# Tuning a nanobody against a folate-pathway pyrophosphokinase

The target is 2-amino-4-hydroxy-6-hydroxymethyldihydropteridine pyrophosphokinase from Bacteroidota.

Target sequence: MKINQVYLGLGSNLGNRQENLNMARLQISQNVGSIIAQSAIYETAAWGLKEQNDFLNQVICVSTKLQPLEVLAAVLAVELAMGRKRDLKWGARLIDIDVLYYNNEIIQLPELVVPHPFIQERRFVLAPLAEIAGALLHPQLQLSNAQLLEVCADTSEVRKKQ

Starting nanobody, numbered sequentially: QVQLQESGGGLVQAGGSLRLSCAASGITLSLFDAAWYRQTPGKQRERIAIINIGGDTDYVDSVKGRFTISRDDAKNTMYLQMNSLIPEDTAVYYCNLELRQSLPGRNFWGRGTQVTVSS

Folding the sequences together gives this model.
């Protein structure tokens, strides 16, 4: 069986955001695969909504036997399960888990687009991604994550949280 | 290549029932939140029922207790059971699939099916 390298973006802006990231990583390690790298946690401002907390974001690299749509199904199940435990209102969720890269593949399915189409457009993705995979080449854009971060038009403040 | 096909609409007398179906092809239904919308002429399309990938449901007040959304992921089909129909339920009904992760606004729509409830 082939082992695949998958980069996942994690985000949380509700409840205990740090605990949500910790729980998501635990669930991912149990249901997706072994976490072989993880970035620091970064904080970004929410979109001006008065009742929204700022986001905490993290990127992890996972070693898995799952195929692309199986990875998607597994991360969606983690998101749902975490929301059900907290009895959250419809549409709210404790954790967002995005598939950023799957090996060096280009995937364009109705269900899944990889590399994630927002990578080059969002500093909150690129900062943690460049920390653990700065040299990794985006297979479509032919720039490394470090290069993508350097030229990113998103001016949102992103701050490493320690 | 993605197609959503509604069926089961038509003319029904007040107090009657209909079951709408939405068959999906070219897409894996089990990965999506699914919804039914309806639209009357001159008004905006409104979401009346939603079912997430785990089977949890929600409804607008005007249809609670009368309508039931369901999904059969093995058949790649979702349903809307409509009971105790009233003339105000007359509309074009659309099925919708939403992918919460990938792209903003990534939605797939059916072509719609007419439901007409006579008094």
């Amino acid at each position: 069986m082939k082992i695949n390298q998958v980069y996942l973006g994690l985000g949380s802006n509700l409840g205990n955001r740090q605990e949500n990231l910790n729980m998501a990583r635990l669930q991912i390690s149990q249901n997706v695969g072994s976490i072989i790298a993880q970035s620091a946690i970064y904080e970004t401002a929410a979109w001006g909504l008065k009742e929204q907390n700022d986001f905490l974001n993290q990127v992890i690299c996972v070693s898995t036997k799952l195929q692309p749509l199986e990875v998607l199904a597994a991360v969606l199940a983690v998101e749902l399960a975490m929301g059900r435990k907290r009895d959250l209102k419809w549409g709210a969720r404790l954790i967002d888990i995005d598939v950023l890269y799957y090996n060096n593949e280009i995937i364009q399915l109705p269900e899944l687009v990889v590399p994630h189409p927002f990578i080059q457009e969002r500093r909150f993705v690129l900062a943690p991604l460049a920390e653990i995979a700065g040299a990794l080449l985006h297979p479509q854009l032919q720039l490394s994550n470090a290069q993508l971060l350097e030229v990113c038009a998103d001016t949102s403040e992103v701050r490493k949280k320690q | 290549q993605v197609q959503l096909q509604e069926s089961g609409g038509g003319l029904v007398q007040a107090g009657g029932s209909l079951r709408l179906s939405c068959a999906a092809s070219g897409i894996t239904l089990s990965l999506f939140d699914a919804a039914w919308y309806r639209q009357t002429p001159g008004k905006q399309r409104e979401r009346i029922a939603i079912i997430n990938i785990g089977g949890d449901t929600d409804y607008v007040d005007s249809v609670k207790g009368r309508f039931t959304i369901s999904r059969d992921d093995a058949k790649n089909t979702m349903y809307l059971q409509m009971n105790s129909l009233i003339p105000e339920d007359t509309a074009v009904y659309y099925c919708n699939l939403e992918l919460r992760q990938s792209l903003p606004g990534r939605n797939f729509w059916g072509r719609g099916t007419q439901v007409t409830v006579s008094s």

All structures here are computed, so every effect on binding is a prediction rather than a measurement.

## CDR2 and CDR1, facing target Arg84 and Glu111

The first candidate, G54R, is a large predicted loss for binding. The binder's Gly54 hydrogen-bonds through its backbone to target Arg84, and with arginine there, no reliable complex emerges. A long side chain may simply not fit.

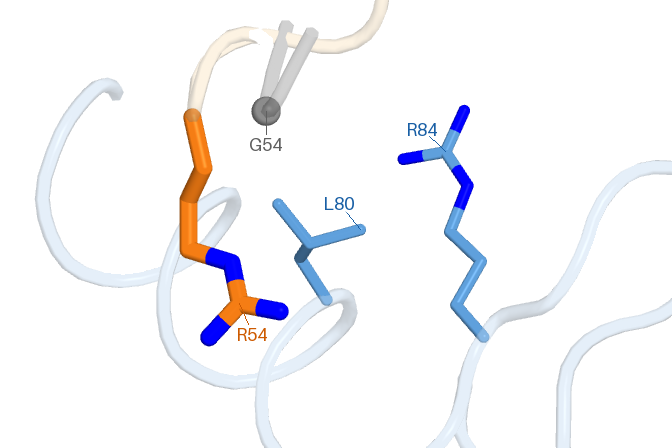
G54R near Leu80 and Arg84, with the old side chain gray, the new one orange and target residues blue. Each close-up shows one of several predicted models, with close polar atoms joined by dashes; the discussion ignores those that don't recur across predictions.

In this model, combining T28K, I53V and D58F appears to leave the binder far worse at binding. Originally, Thr28 hydrogen-bonds to target Glu111 through both backbone and side chain, Ile53 rests against target Leu76, and Asp58 grazes target Trp90. The variant has no dependable pose, and the blame cannot be pinned on any one swap.

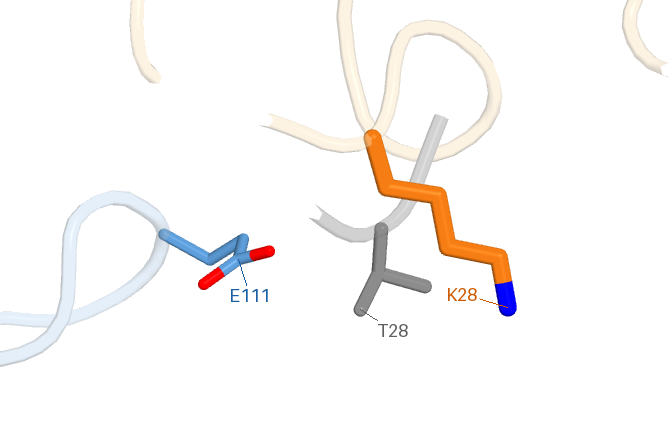
T28K beside target Glu111.

Predicted binding strength for G54Y seems far lower than for the starting design. The arrangement linking Gly54 to target Arg84 again gives way to an uncertain pose. Tyrosine is uncharged, so bulk looks a likelier problem than charge.

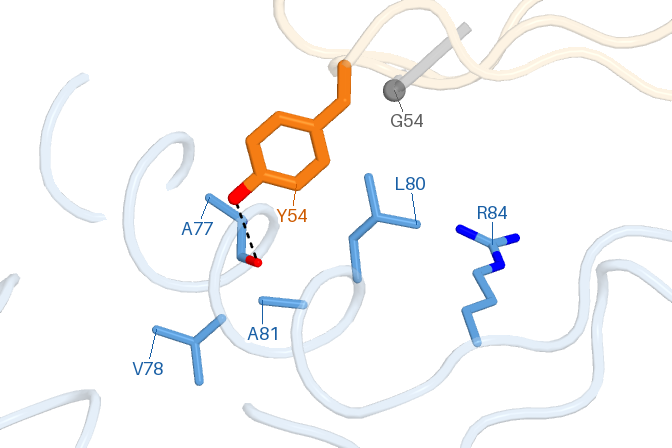
G54Y near target Ala77, Leu80, Ala81 and Arg84.

## The loops around the target's Leu76 helix

The R100K variant is predicted to associate more readily than the starting design. In CDR3, Arg100 makes a backbone hydrogen bond to target Arg93 but brings like charges together. Lys100 instead lies against target Leu76 and Glu79, forms a salt bridge with Glu79, and takes over the binder's Gln101 hydrogen bond to the target's Ile97 backbone. Trading repulsion for attraction plausibly helps, and this becomes the best design so far.

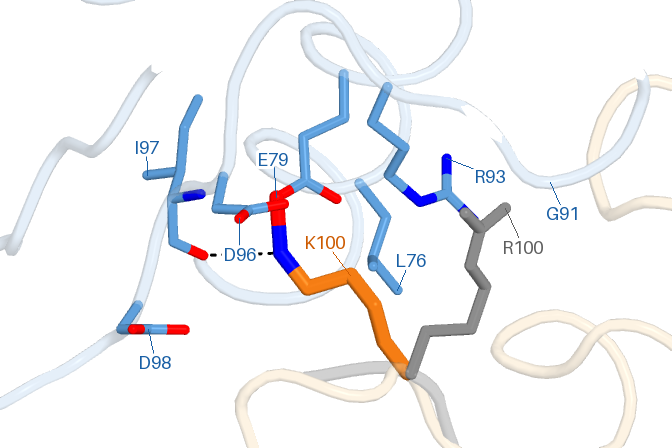
R100K among target Leu76, Glu79, Arg93 and Ile97.

With G54A, modelled recognition of the target is poorer than in the best design so far. Here Gly54 only brushes target Leu80, while alanine sits against it. Even a methyl group costs something despite the added contact, perhaps because the loop needs glycine's backbone freedom.

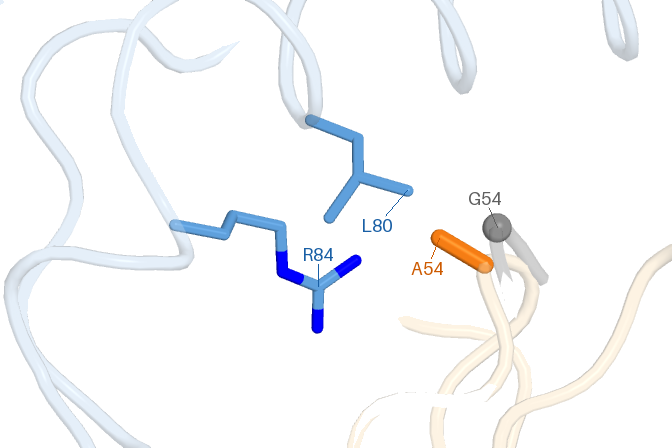
G54A beside target Leu80 and Arg84.

Under F32H, predicted affinity goes down sharply. The binder's Phe32 lies against target Glu111, and the histidine variant finds no convincing placement. A smaller, more polar ring may support CDR1 less well.

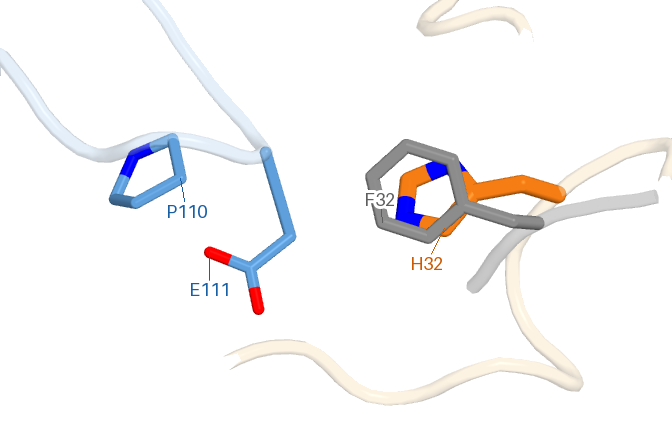
F32H near target Pro110 and Glu111.

I53W is a large computed loss for binding. Ile53 makes a hydrophobic contact with target Leu76, but tryptophan leaves the docking unresolved. Its broad indole is probably too large for this spot.

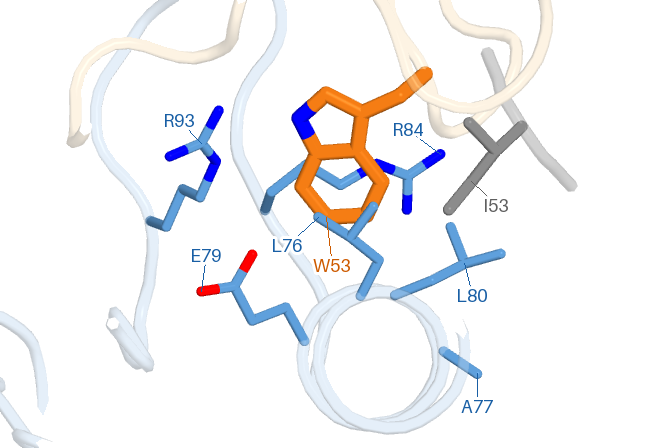
I53W near target Leu76, Glu79 and Leu80.

In this model, D56G appears to make a much weaker binder, with no trustworthy pose. Asp56 only skims target Leu80 in the best design so far, which explains little. It does form a salt bridge with target Arg84 in the starting complex, so losing the carboxylate may matter, as may loosening the loop.

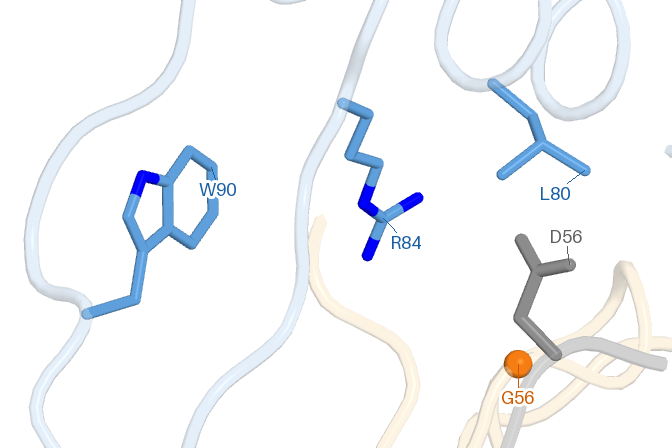
D56G near target Leu80, Arg84 and Trp90.

Predicted binding strength for L31F seems higher than for the best design so far. Leu31 touches target Ala73, Leu76 and Glu111. Phenylalanine keeps those partners and reaches Leu69 and Leu72, although the binder's Lys100 stops resting against target Glu79. Fuller coverage of the hydrophobic patch likely helps, and Phe31 is carried forward alongside Lys100.

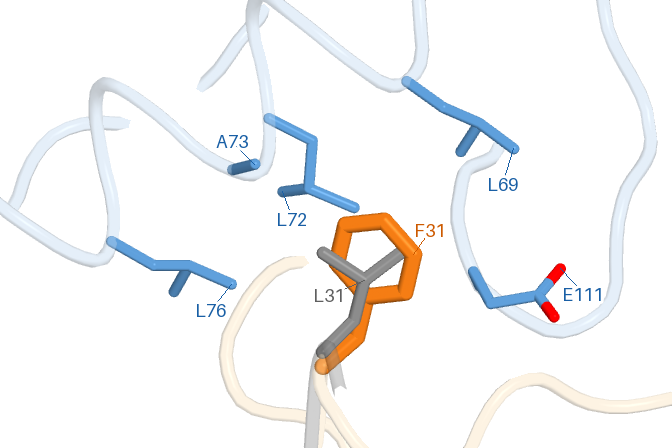
L31F among target Leu69, Leu72, Ala73, Leu76 and Glu111.

## CDR3 and the CDR2 rim

The Q101R candidate is expected to associate about as readily as the best design so far. Gln101 now sits against target Asp98 and hydrogen-bonds through its backbone to target His116. Arginine only grazes target Arg93, Asp96 and Asp98, so its charge finds no firm partner. The swap is not kept.

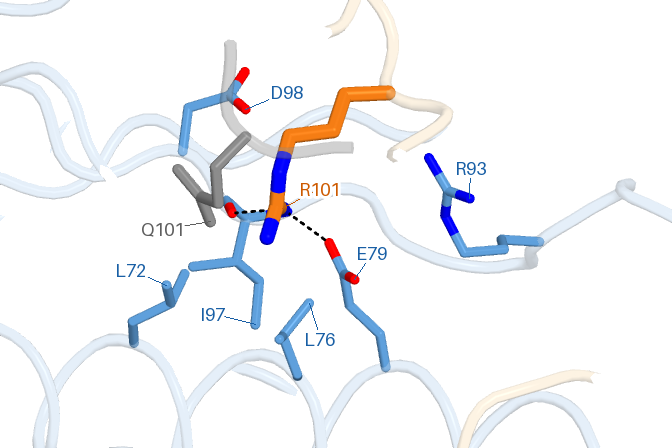
Q101R near target Glu79, Arg93 and Asp98, with the old binder laid onto the new pose.

With D58E, modelled recognition is roughly equal to that of the best design so far. Both acids lie against target Trp90, so the extra methylene apparently adds little. Asp58 stays.

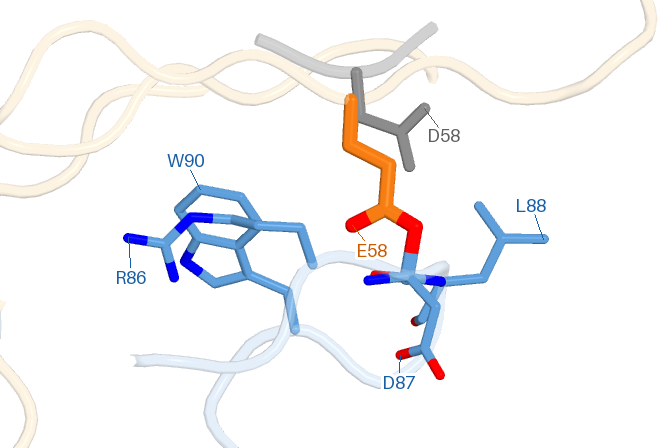
D58E near target Arg86, Leu88 and Trp90.

Under G54D, predicted affinity goes down. Gly54's backbone hydrogen bond to target Arg84 disappears, while Asp54 and the binder's Ile53 both settle against target Leu80. Even a charge complementary to Arg84 fails to help, which suggests that any side chain here is a burden.

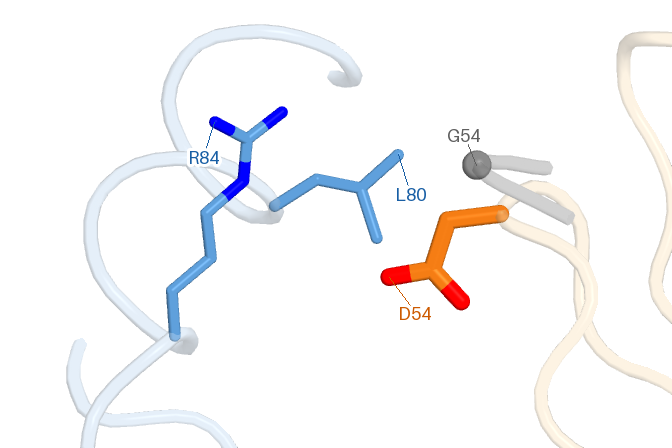
G54D beside target Leu80 and Arg84.

L103I is essentially binding-neutral in the prediction. Leu103 rests on target Pro117 and Phe118, whereas isoleucine only brushes them and His116. New hydrogen bonds, from the binder's Ser102 backbone to target His116 and from its Arg106 to the target's Leu109 backbone, may compensate. Leu103 stays.

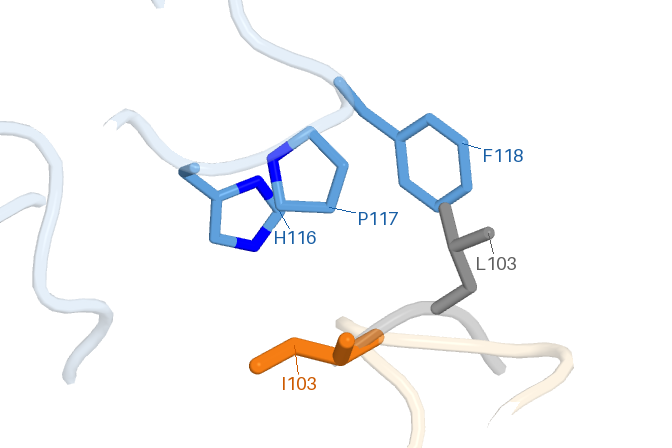
L103I near target His116, Pro117 and Phe118.

In this model, G54Q, D56Y and K100L together appear to leave the binder far worse at binding. Beforehand, Gly54 and Asp56 hold target Arg84 by a backbone hydrogen bond and a salt bridge, while Lys100 has drifted near the like charge of target Arg93. No credible pose results. Disrupting the Arg84 contacts would fit earlier candidates, but no swap is isolated.

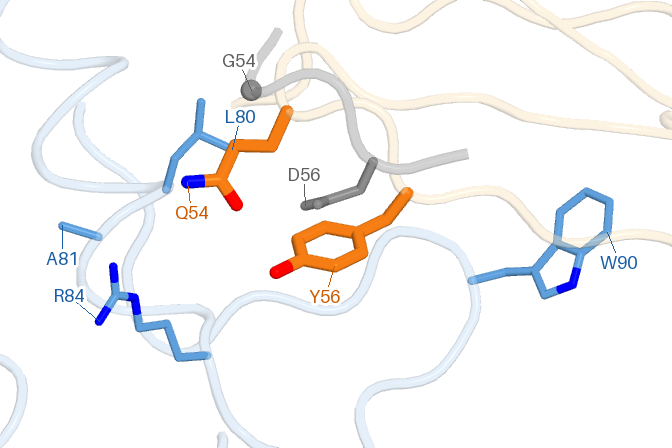
G54Q and D56Y near target Leu80, Arg84 and Trp90.

## The CDR3 tip and the CDR1 patch

Predicted binding strength for S102R seems higher than for the best design so far. Ser102 has no lasting contact, while arginine reaches target Leu72 and hydrogen-bonds to the Glu111 backbone. The pose shifts too. The binder's Gln101 meets target Phe118, its Leu103 trades Phe118 for Glu111 and Leu112, and its Phe108 leaves target Pro110. The benefit may come from the longer reach or from this rearrangement, and Arg102 joins Phe31 and Lys100.

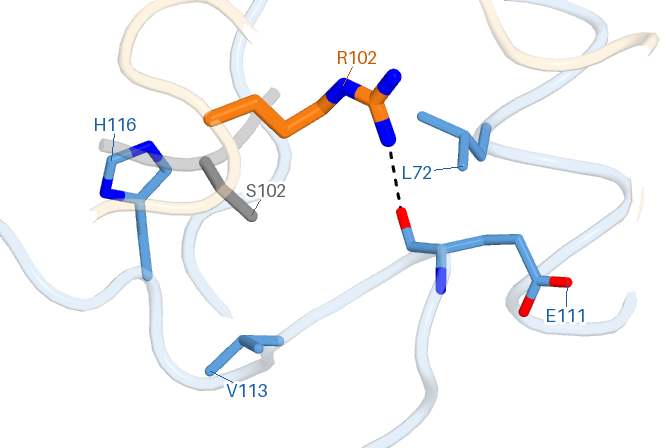
S102R near target Leu72, Glu111 and His116.

Retried in this background, Q101R is predicted to associate about as readily as the best design so far. Gln101 touches target Phe118 and hydrogen-bonds to Arg122. Arginine instead forms a salt bridge with target Glu79 but approaches the positive Arg93.

As the pose shifts, the binder's Asp56 exchanges its Arg84 salt bridge for a backbone hydrogen bond to target Trp90. Its Lys100 replaces repulsion from target Arg93 with a backbone hydrogen bond, and its Arg102 leaves target Leu72 to bond with Thr44. These changes seem to cancel, and Gln101 stays.

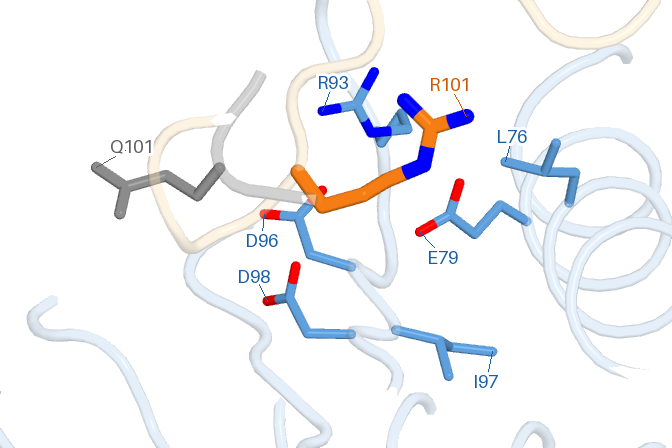
Q101R near target Glu79, Arg93 and Ile97, with the old binder laid onto the new pose.

With F31L, Q101R and P104D together, modelled recognition is improved over the best design so far. Returning to Leu31 gives up target Leu69 and Leu72. Arg101 leaves glutamine's partners, target Phe118 and Arg122, to rest on Leu76, pair with Glu79 and hydrogen-bond to the Ile97 backbone. Asp104 keeps proline's contacts with target Pro117 and Phe118 and adds a hydrogen bond to His116, despite nearing the negative Asp98.

The binder's Arg102 also moves from target Leu72 and Glu111 to Phe55, Asn57 and Asp96, and its Lys100 escapes target Arg93. Since Q101R alone is neutral and Phe31 helped earlier, the gain probably depends on the combination. All three swaps are kept.

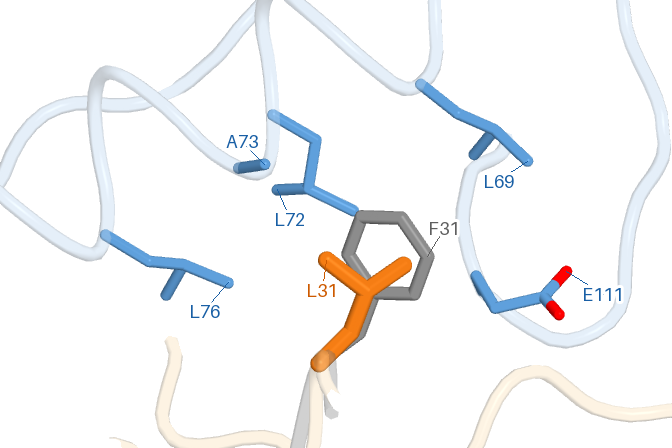
F31L among target Leu69, Leu72, Ala73, Leu76 and Glu111.

## What this target wants from a binder

The overall best design carries R100K, Q101R, S102R and P104D. It has a confidently modelled interface and is predicted to bind far better than the start.

Final sequence: QVQLQESGGGLVQAGGSLRLSCAASGITLSLFDAAWYRQTPGKQRERIAIINIGGDTDYVDSVKGRFTISRDDAKNTMYLQMNSLIPEDTAVYYCNLELKRRLDGRNFWGRGTQVTVSS

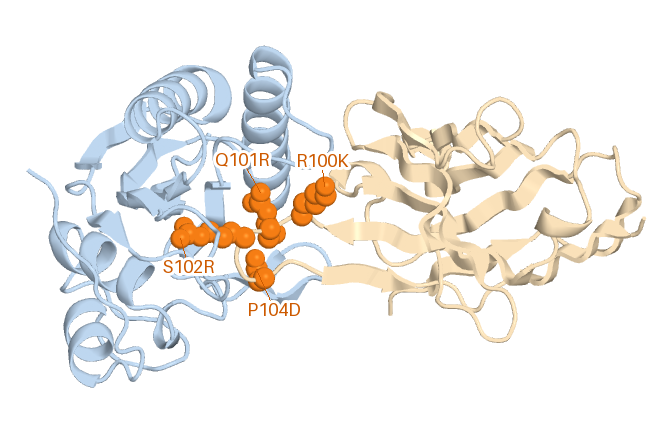
The final complex, with the target pale blue, the binder pale orange and side chains that differ from the start as orange spheres.

In CDR1, the predictions favor keeping Thr28's hydrogen bonds and Phe32's ring against target Glu111, with a hydrophobic residue at 31 covering target Ala73 and Leu76. In CDR2, they favor a compact hydrophobe at 53 against target Leu76, with Gly54 and an acidic residue at 56 holding target Arg84. Either acid serves at 58, beside target Trp90.

In CDR3, they favor a positive side chain reaching target Glu79 and the Ile97 backbone while staying clear of Arg93. Lys100 fills that role first, but Arg101 holds it in the final design. Arginine suits 102, leucine or isoleucine suits 103, and Asp104 beside target His116 has support only in combination.

The changes to avoid, by these predictions, are any side chain at 54, tryptophan at 53, histidine at 32 and glycine at 56.